# Nanobody design review: a phage tail assembly protein

The target was a phage tail assembly protein from Phyllobacteriaceae.

Target sequence: MAEIVVPLSRQYEAHGEVFKSVTVREPGWEDYLALGEPYEIQRAGGQEVVIENTATIAAYVKRCIVTPGTEKLGELGVLDSRKVRDTVIDFFRHSSPPAVS

Starting nanobody, numbered sequentially along the chain: QVQLQESGGGLVQPGGSLRLSCAASGFTDNRSDQSWVRQAPGEGREWVSVIRSYSFVIYYVDSVKGRFTIARDNVKNTLYLLMDSLKSDDTAVYYCAKLVYISNNTWILYWGQGTQVTVSS

Structure prediction before any mutation:
């Protein structure tokens, strides 16, 4: 199971711990069975529309944080929050072929 | 209308290099994710590399790490894939794809027509 260290744009402190990165793990089959696809692809008229499921994505992110603990991430700014989210979602591009028209 | 047009493919010997280009036209949205996807004969499509407009995280499939480099020229609206140390297993049609944010968690995925890369001794 792969892990990725996500460097943050600045240093954070929570509960006396200092961190400048977040480590995330690859979602596994148990995560997928619990949560399903984090997005839906619809095809109409030769156009592919991708609709993200925000609640499902958030659930994957919470399950896949390795360090620091999820409780310490409440102070992340929007930029760093997006980096963490994107890193987790990128695993889905690794684990399945893209849907194509 | 929007268009993605790949170029730069061709026949090359093992160990050779190629640079693929993907010219984008008609797009006005700055938020997008851009990628290269390849399809070898008789196989499904494979994500080769992805560059995101907002997060600075770049993805490469393991088989190309250290050999391929994705780059984007925002002035020319052109995405590049610099391919070094090419192997026969890299033979495929290479497509560029652009995932463009619209609103409300909705994105549209656009595809180019593809460019053939053949690595043959």
């Amino acid at each position: 199971m792969a892990e990725i260290v996500v460097p943050l744009s600045r240093q954070y402190e929570a509960h006396g711990e200092v961190f400048k990165s977040v480590t995330v793990r690859e979602p596994g089959w148990e995560d997928y069975l619990a949560l399903g696809e984090p997005y839906e692809i619809q095809r109409a008229g030769g156009q592919e529309v991708v609709i993200e499921n925000t609640a499902t994505i958030a659930a994957y992110v919470k399950r896949c944080i390795v360090t620091p603990g999820t409780e310490k991430l409440g102070e992340l700014g929007v930029l760093d929050s997006r980096k963490v989210r994107d890193t987790v979602i990128d695993f889905f591009r690794h684990s399945s072929p893209p849907a194509v028209s | 209308q929007v268009q993605l047009q790949e170029s730069g493919g061709g026949l090359v010997q093992p160990g050779g290099s190629l640079r693929l280009s993907c010219a984008a036209s008609g797009f006005t949205d700055n938020r997008s994710d851009q990628s290269w996807v390849r399809q070898a004969p008789g196989e499904g499509r494979e994500w080769v590399s992805v560059i995101r407009s907002y997060s600075f995280v770049i993805y490469y499939v393991d088989s190309v790490k250290g050999r391929f480099t994705i780059a984007r020229d925002n002035v020319k609206n052109t995405l590049y894939l610099l391919m070094d140390s090419l192997k026969s297993d890299d033979t495929a049609v290479y497509y560029c794809a652009k995932l463009v944010y619209i609103s409300n968690n909705t994105w549209i995925l656009y595809w180019g027509q593809g460019t053939q890369v053949t690595v043959s001794s």

Binding was never measured; all structures and outcomes here are computed predictions.

## Step 1: R52Y

The CDR2 mutation R52Y was expected to reduce affinity. Binder R52 had formed salt bridges with D86 and D90 on a target helix, and the tyrosine variant could not be placed reliably. This acidic pair probably called for a positive partner. The starting sequence remained the working design.

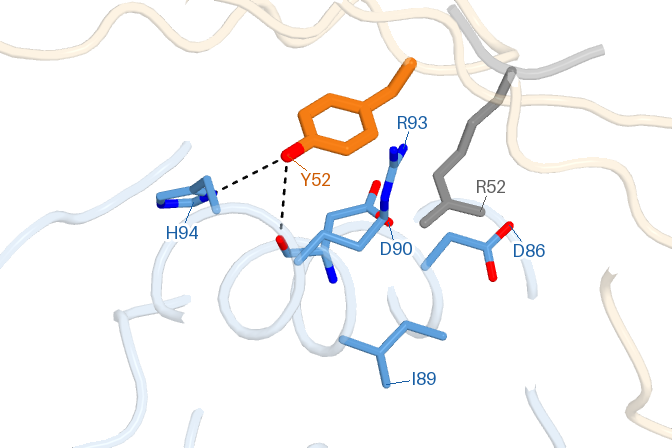
R52Y near target D86, I89, D90, R93 and H94, with the old side chain gray, the new one orange and target residues blue. Throughout, dashed lines are the polar contacts of just the one model drawn; the text counts only contacts that most of the models share.

## Step 2: N105Y and L109R

Together, N105Y and L109R in CDR3 were expected to reduce affinity sharply. Binder N105 and L109 had paired backbone to backbone with target strand residues E52 and E48, respectively, and N105 had also hydrogen-bonded to target T54. No dependable pose emerged, and neither mutation could be singled out.

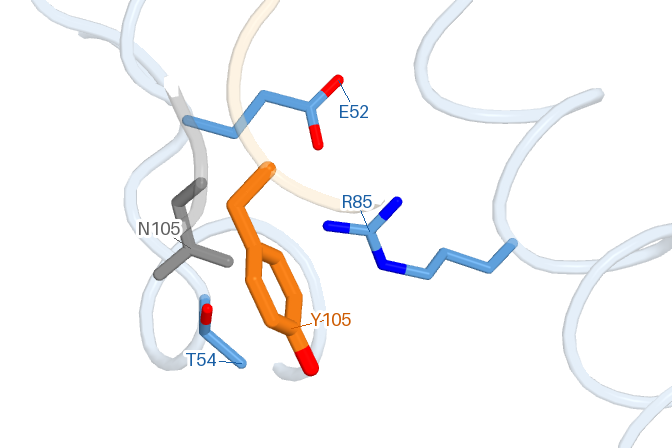
N105Y with target E52, T54 and R85.

## Step 3: Y59Q and W107K

Predicted affinity hardly moved with Y59Q in CDR2 and W107K in CDR3, and neither was kept. Binder Q59 traded contact with target H94 for a hydrogen bond to D90. Binder K107 retained the backbone bond to target V50 and formed a salt bridge with E52, but sat near positively charged R93. Binder N105 lost its bond to target T54. Gains and losses may have cancelled.

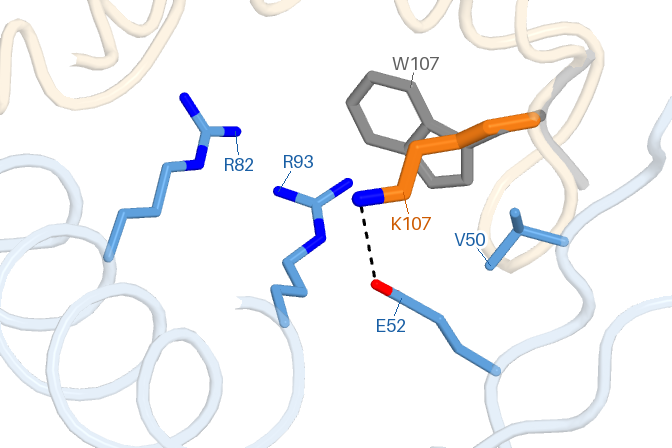
W107K among target V50, E52, R82 and R93.

## Step 4: L99I

L99I in CDR3 was expected to lower affinity. The leucine had rested against target V50, whereas isoleucine left the binding pose uncertain. Both are hydrophobic and equal in size, so branching nearer the backbone may have spoiled the fit.

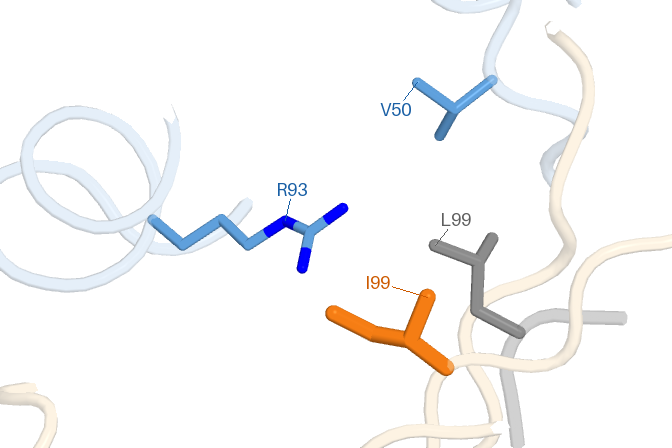
L99I beside target V50 and R93.

## Step 5: Y59R

With Y59R, affinity was expected to stay about the same, and the working design kept tyrosine. Arginine preserved the contact with target H94 and also reached I4 and F91, but the broader packing brought no evident benefit.

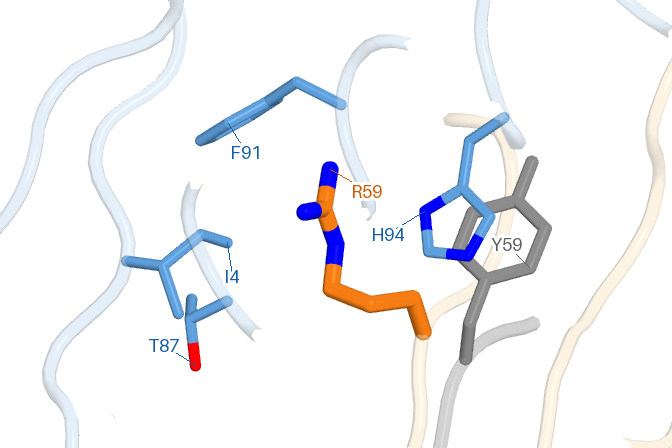
Y59R with target I4, T87, F91 and H94.

## Step 6: N105L

N105L alone was expected to reduce affinity greatly. Where asparagine had bonded to target E52 and T54, leucine yielded no trustworthy arrangement. Leucine is only a little larger but lacks the amide, suggesting that polarity or asparagine's backbone preferences mattered here.

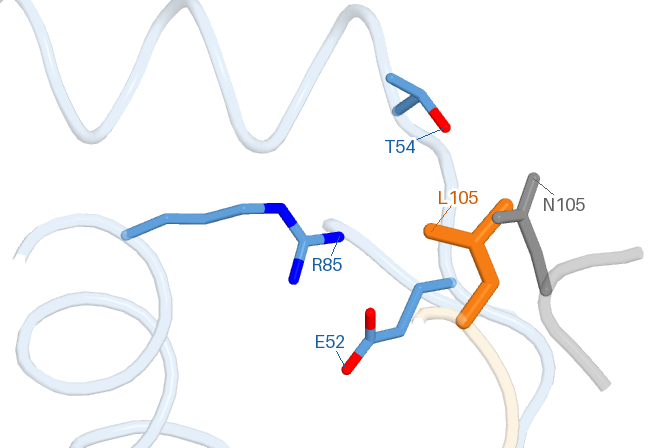
N105L near target E52, T54 and R85.

## Step 7: N105R

N105R brought a large drop in expected affinity. Arginine might seem a natural partner for target E52, yet the complex could not be modelled with confidence. A compact polar residue apparently suited this end of the strand pairing better than a long, charged one.

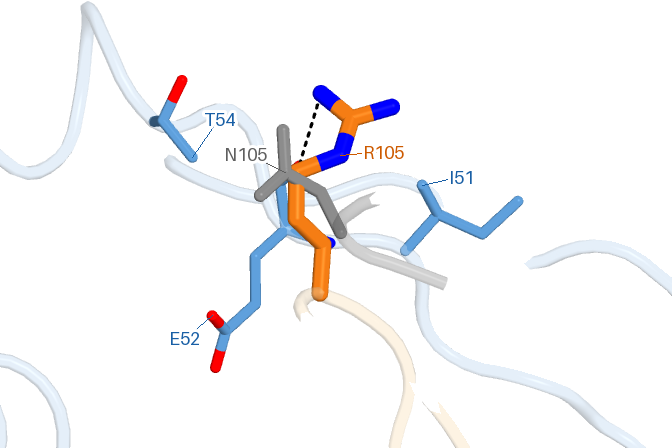
N105R beside target I51, E52 and T54.

## Step 8: R52K

R52K left expected affinity essentially unchanged and was not adopted. Lysine maintained the salt bridges to target D86 and D90, giving up both the packing against D86 and the close approach to positive R93. Set beside step 1, this suggested that charge was the main requirement.

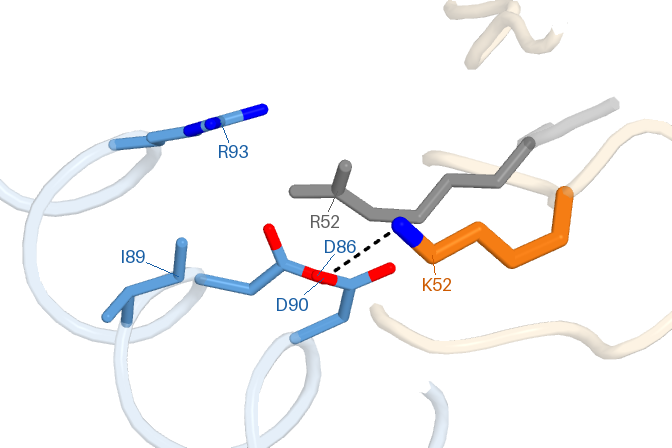
R52K with target D86, I89, D90 and R93.

## Step 9: R31D

The CDR1 mutation R31D was expected to enhance affinity and entered the working design. Binder R31 had lain near target R82, another positive residue. Aspartate made no lasting contact, so relief of repulsion was the likeliest explanation. Binder Y54 and S55 also settled against target L79 and R82, respectively, while binder D33 lost its salt bridge to target R93.

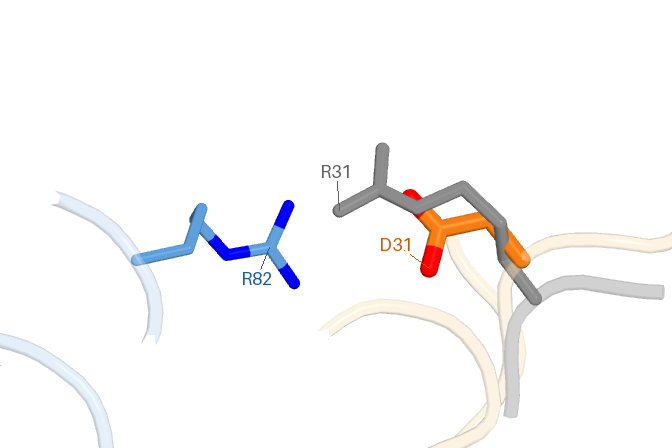
R31D and target R82.

## Step 10: V57L

Expected affinity fell with V57L in CDR2. Valine had touched target K83 and D86, but leucine reached only K83. The longer side chain probably fitted the helix less well, and a new salt bridge from binder D31 to target R82 did not compensate.

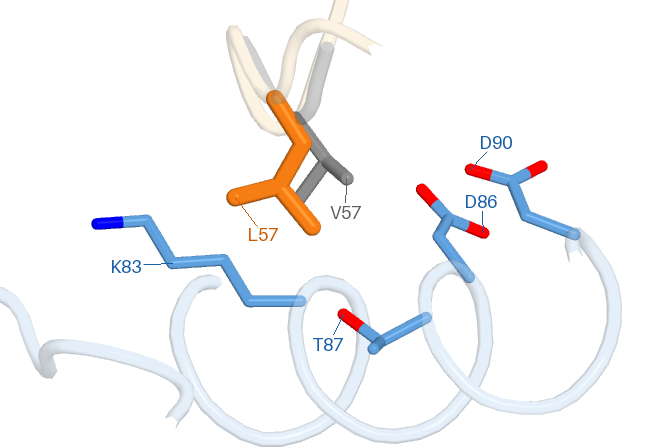
V57L near target K83, D86, T87 and D90.

## Step 11: Y54K and Y59H

Combining Y54K and Y59H in CDR2 was expected to reduce affinity severely. Binder Y54 had leaned on target L79 and R82, and binder Y59 on target D90 and R93. The variant had no reliable pose. Lysine may have been repelled by R82, though its effect could not be separated from the histidine's.

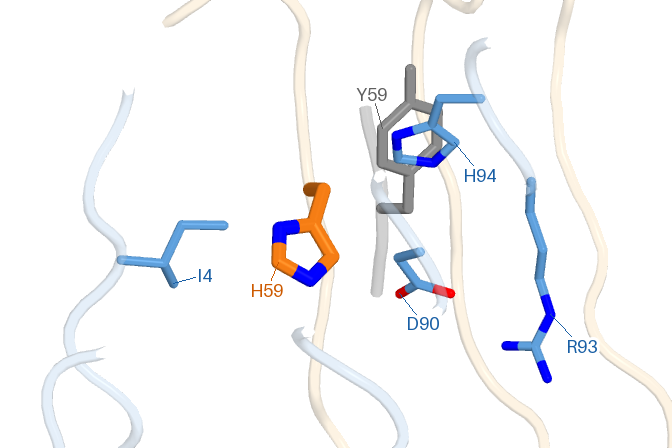
Y59H with target I4, D90, R93 and H94.

## Step 12: N105V and L109K

For N105V with L109K, the prediction was much weaker binding. The original residues had made backbone bonds to target E52 and E48, and without them the nanobody's placement was uncertain. This agreed with the earlier sensitivity of binder position 105, although lysine could have contributed.

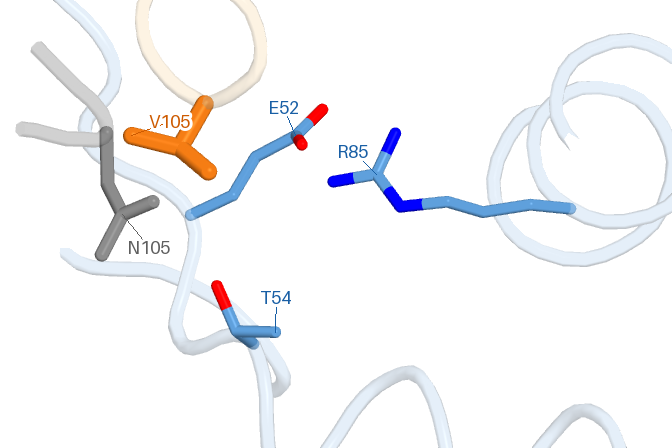
N105V beside target E52, T54 and R85.

## Step 13: D33I and S55G

D33I in CDR1 and S55G in CDR2 were together expected to reduce affinity. Binder I33 touched target R93, where aspartate had held no steady contact, but the pose moved and binder W47 and V50 came away from R93. Glycine gave up serine's contacts with target R82 and K83 and its hydrogen bond to D86. These losses plausibly outweighed the new packing.

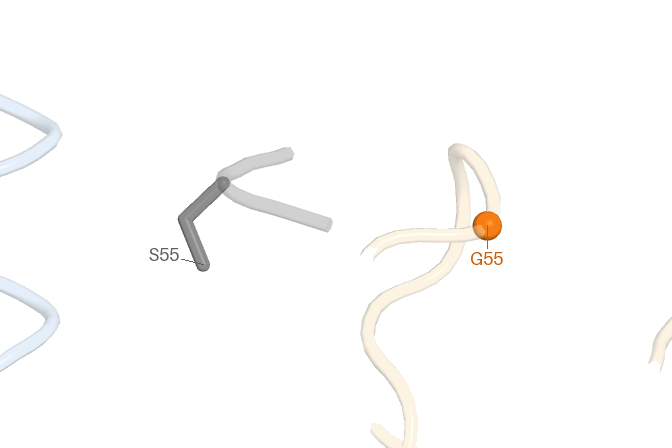
S55G, with the old binder overlaid on the new pose and no target residue close enough to draw.

## Step 14: I58T and W107Y

I58T in CDR2, paired with W107Y, was expected to enhance affinity, and both were carried forward. Isoleucine had made no consistent contact, whereas in the shifted pose threonine lay against target D86 and T87 and hydrogen-bonded to D90. Binder Y107 kept the backbone bond to target V50, packed against it and added a hydrogen bond to R93. Either new hydroxyl could have helped on this charged surface.

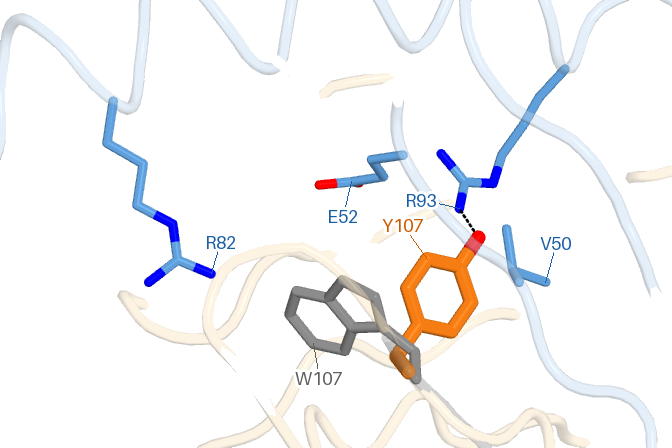
W107Y among target V50, E52, R82 and R93.

## Step 15: F56Y

F56Y in CDR2 made little difference to expected affinity, so phenylalanine stayed. Tyrosine retained contact with target K83 but left V6 and P7, which suggested that those contacts contributed little.

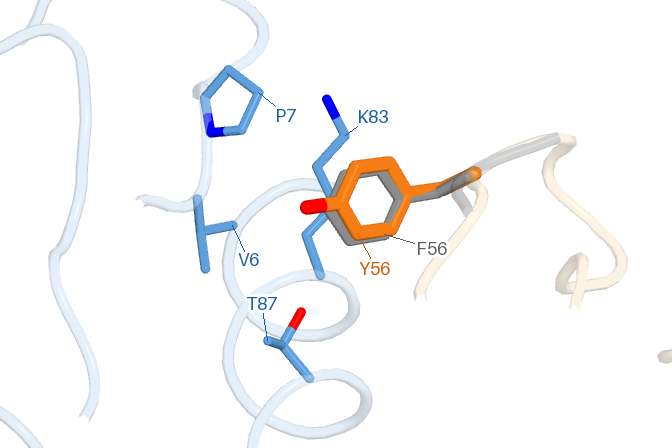
F56Y with target V6, P7, K83 and T87.

## Step 16: R52Y

On the updated working design, R52Y was again expected to reduce affinity. Tyrosine touched and hydrogen-bonded to target D90, probably a poor substitute for the salt bridges to D86 and D90. Hydrogen bonds from binder T58 to target D90 and from binder L109 to target E48 also disappeared.

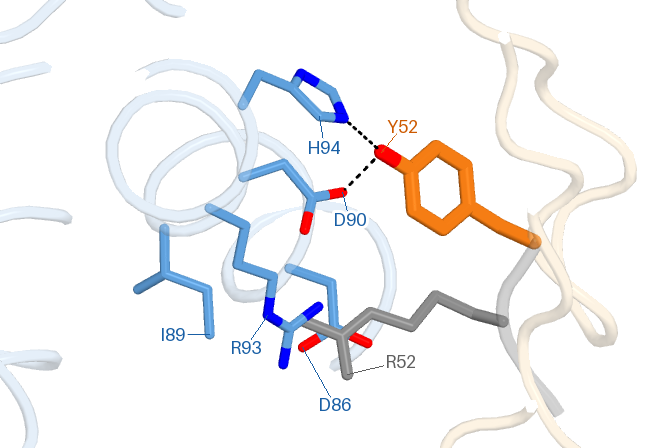
R52Y beside target D86, I89, D90, R93 and H94.

## Step 17: Y54E and L109N

Y54E with L109N was expected to cut affinity steeply. Glutamate kept none of tyrosine's contacts with target L79, R82, K83 and D86. Asparagine only grazed target E48 and V50, without leucine's backbone bond to E48. The pair seemed to loosen the hold on helix and strand at once.

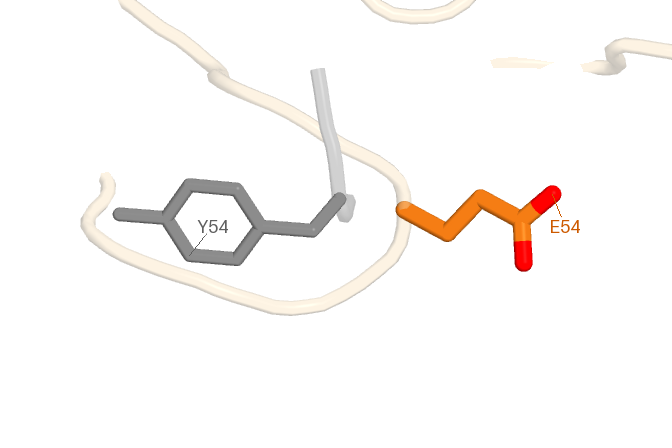
Y54E, with the old binder superimposed on the new pose and no target residue near enough to show.

## Step 18: Y54L and L109V

Y54L and L109V were jointly expected to enhance affinity, and the working design took both. Of tyrosine's contacts, leucine retained only target R82, while valine preserved the packing and backbone bond at target E48. The nanobody repositioned, bringing its framework residues V37 and R45 against target P98 and letting its W47 hydrogen-bond to the backbone of target S96. These contacts may have explained the gain, which could not be assigned to either mutation alone.

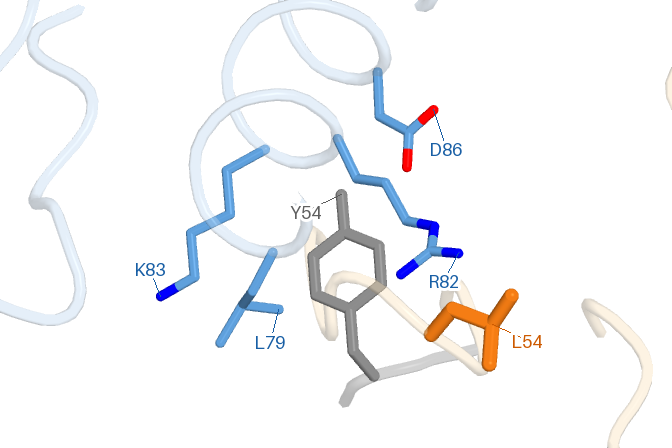
Y54L with target L79, R82, K83 and D86.

## Step 19: R52N

R52N was expected to reduce affinity drastically and was not kept. The pose shifted, and asparagine offered a hydrogen bond to target D86 in place of the salt bridges to D86 and D90. Binder S55 also lost its hold on the helix. Removal of the positive charge again seemed the likely cause.

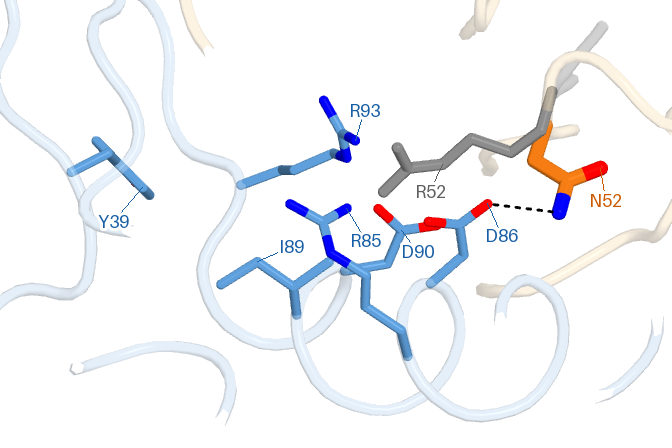
R52N among target Y39, R85, D86, I89, D90 and R93.

## What the predictions favored

The best design carried R31D, Y54L, I58T, W107Y and L109V. Its interface was confidently modelled, and its expected affinity was far above that of the start.

Final sequence: QVQLQESGGGLVQPGGSLRLSCAASGFTDNDSDQSWVRQAPGEGREWVSVIRSLSFVTYYVDSVKGRFTIARDNVKNTLYLLMDSLKSDDTAVYYCAKLVYISNNTYIVYWGQGTQVTVSS

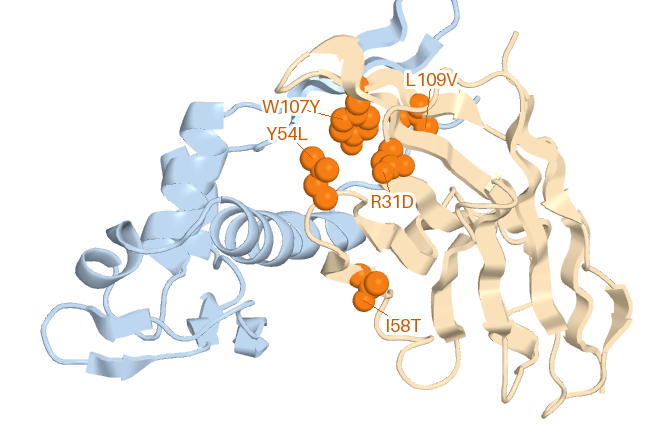
The final complex, with the target pale blue, the binder pale orange and side chains that differ from the start as orange spheres.

Along the target helix, the predictions favored arginine or lysine at binder position 52, facing target D86 and D90, and aspartate over arginine at binder position 31, near target R82. Binder S55 and V57 fitted closely beside them, while positions 56 and 59 tolerated some change.

Along the target strand from E48 to E52, they favored backbone pairing with CDR3, with asparagine at binder position 105 and leucine at 99. Tyrosine at 107, threonine at 58 and hydrophobic residues at 54 and 109 were supported only by paired mutations. Binder framework residues V37, R45, W47 and W111 completed the interface around target P98.

The changes to avoid, by these predictions, were neutralizing binder position 52, replacing N105, and even the conservative L99I and V57L. Charged residues at binder positions 54 and 109 also fared badly, though always alongside another mutation.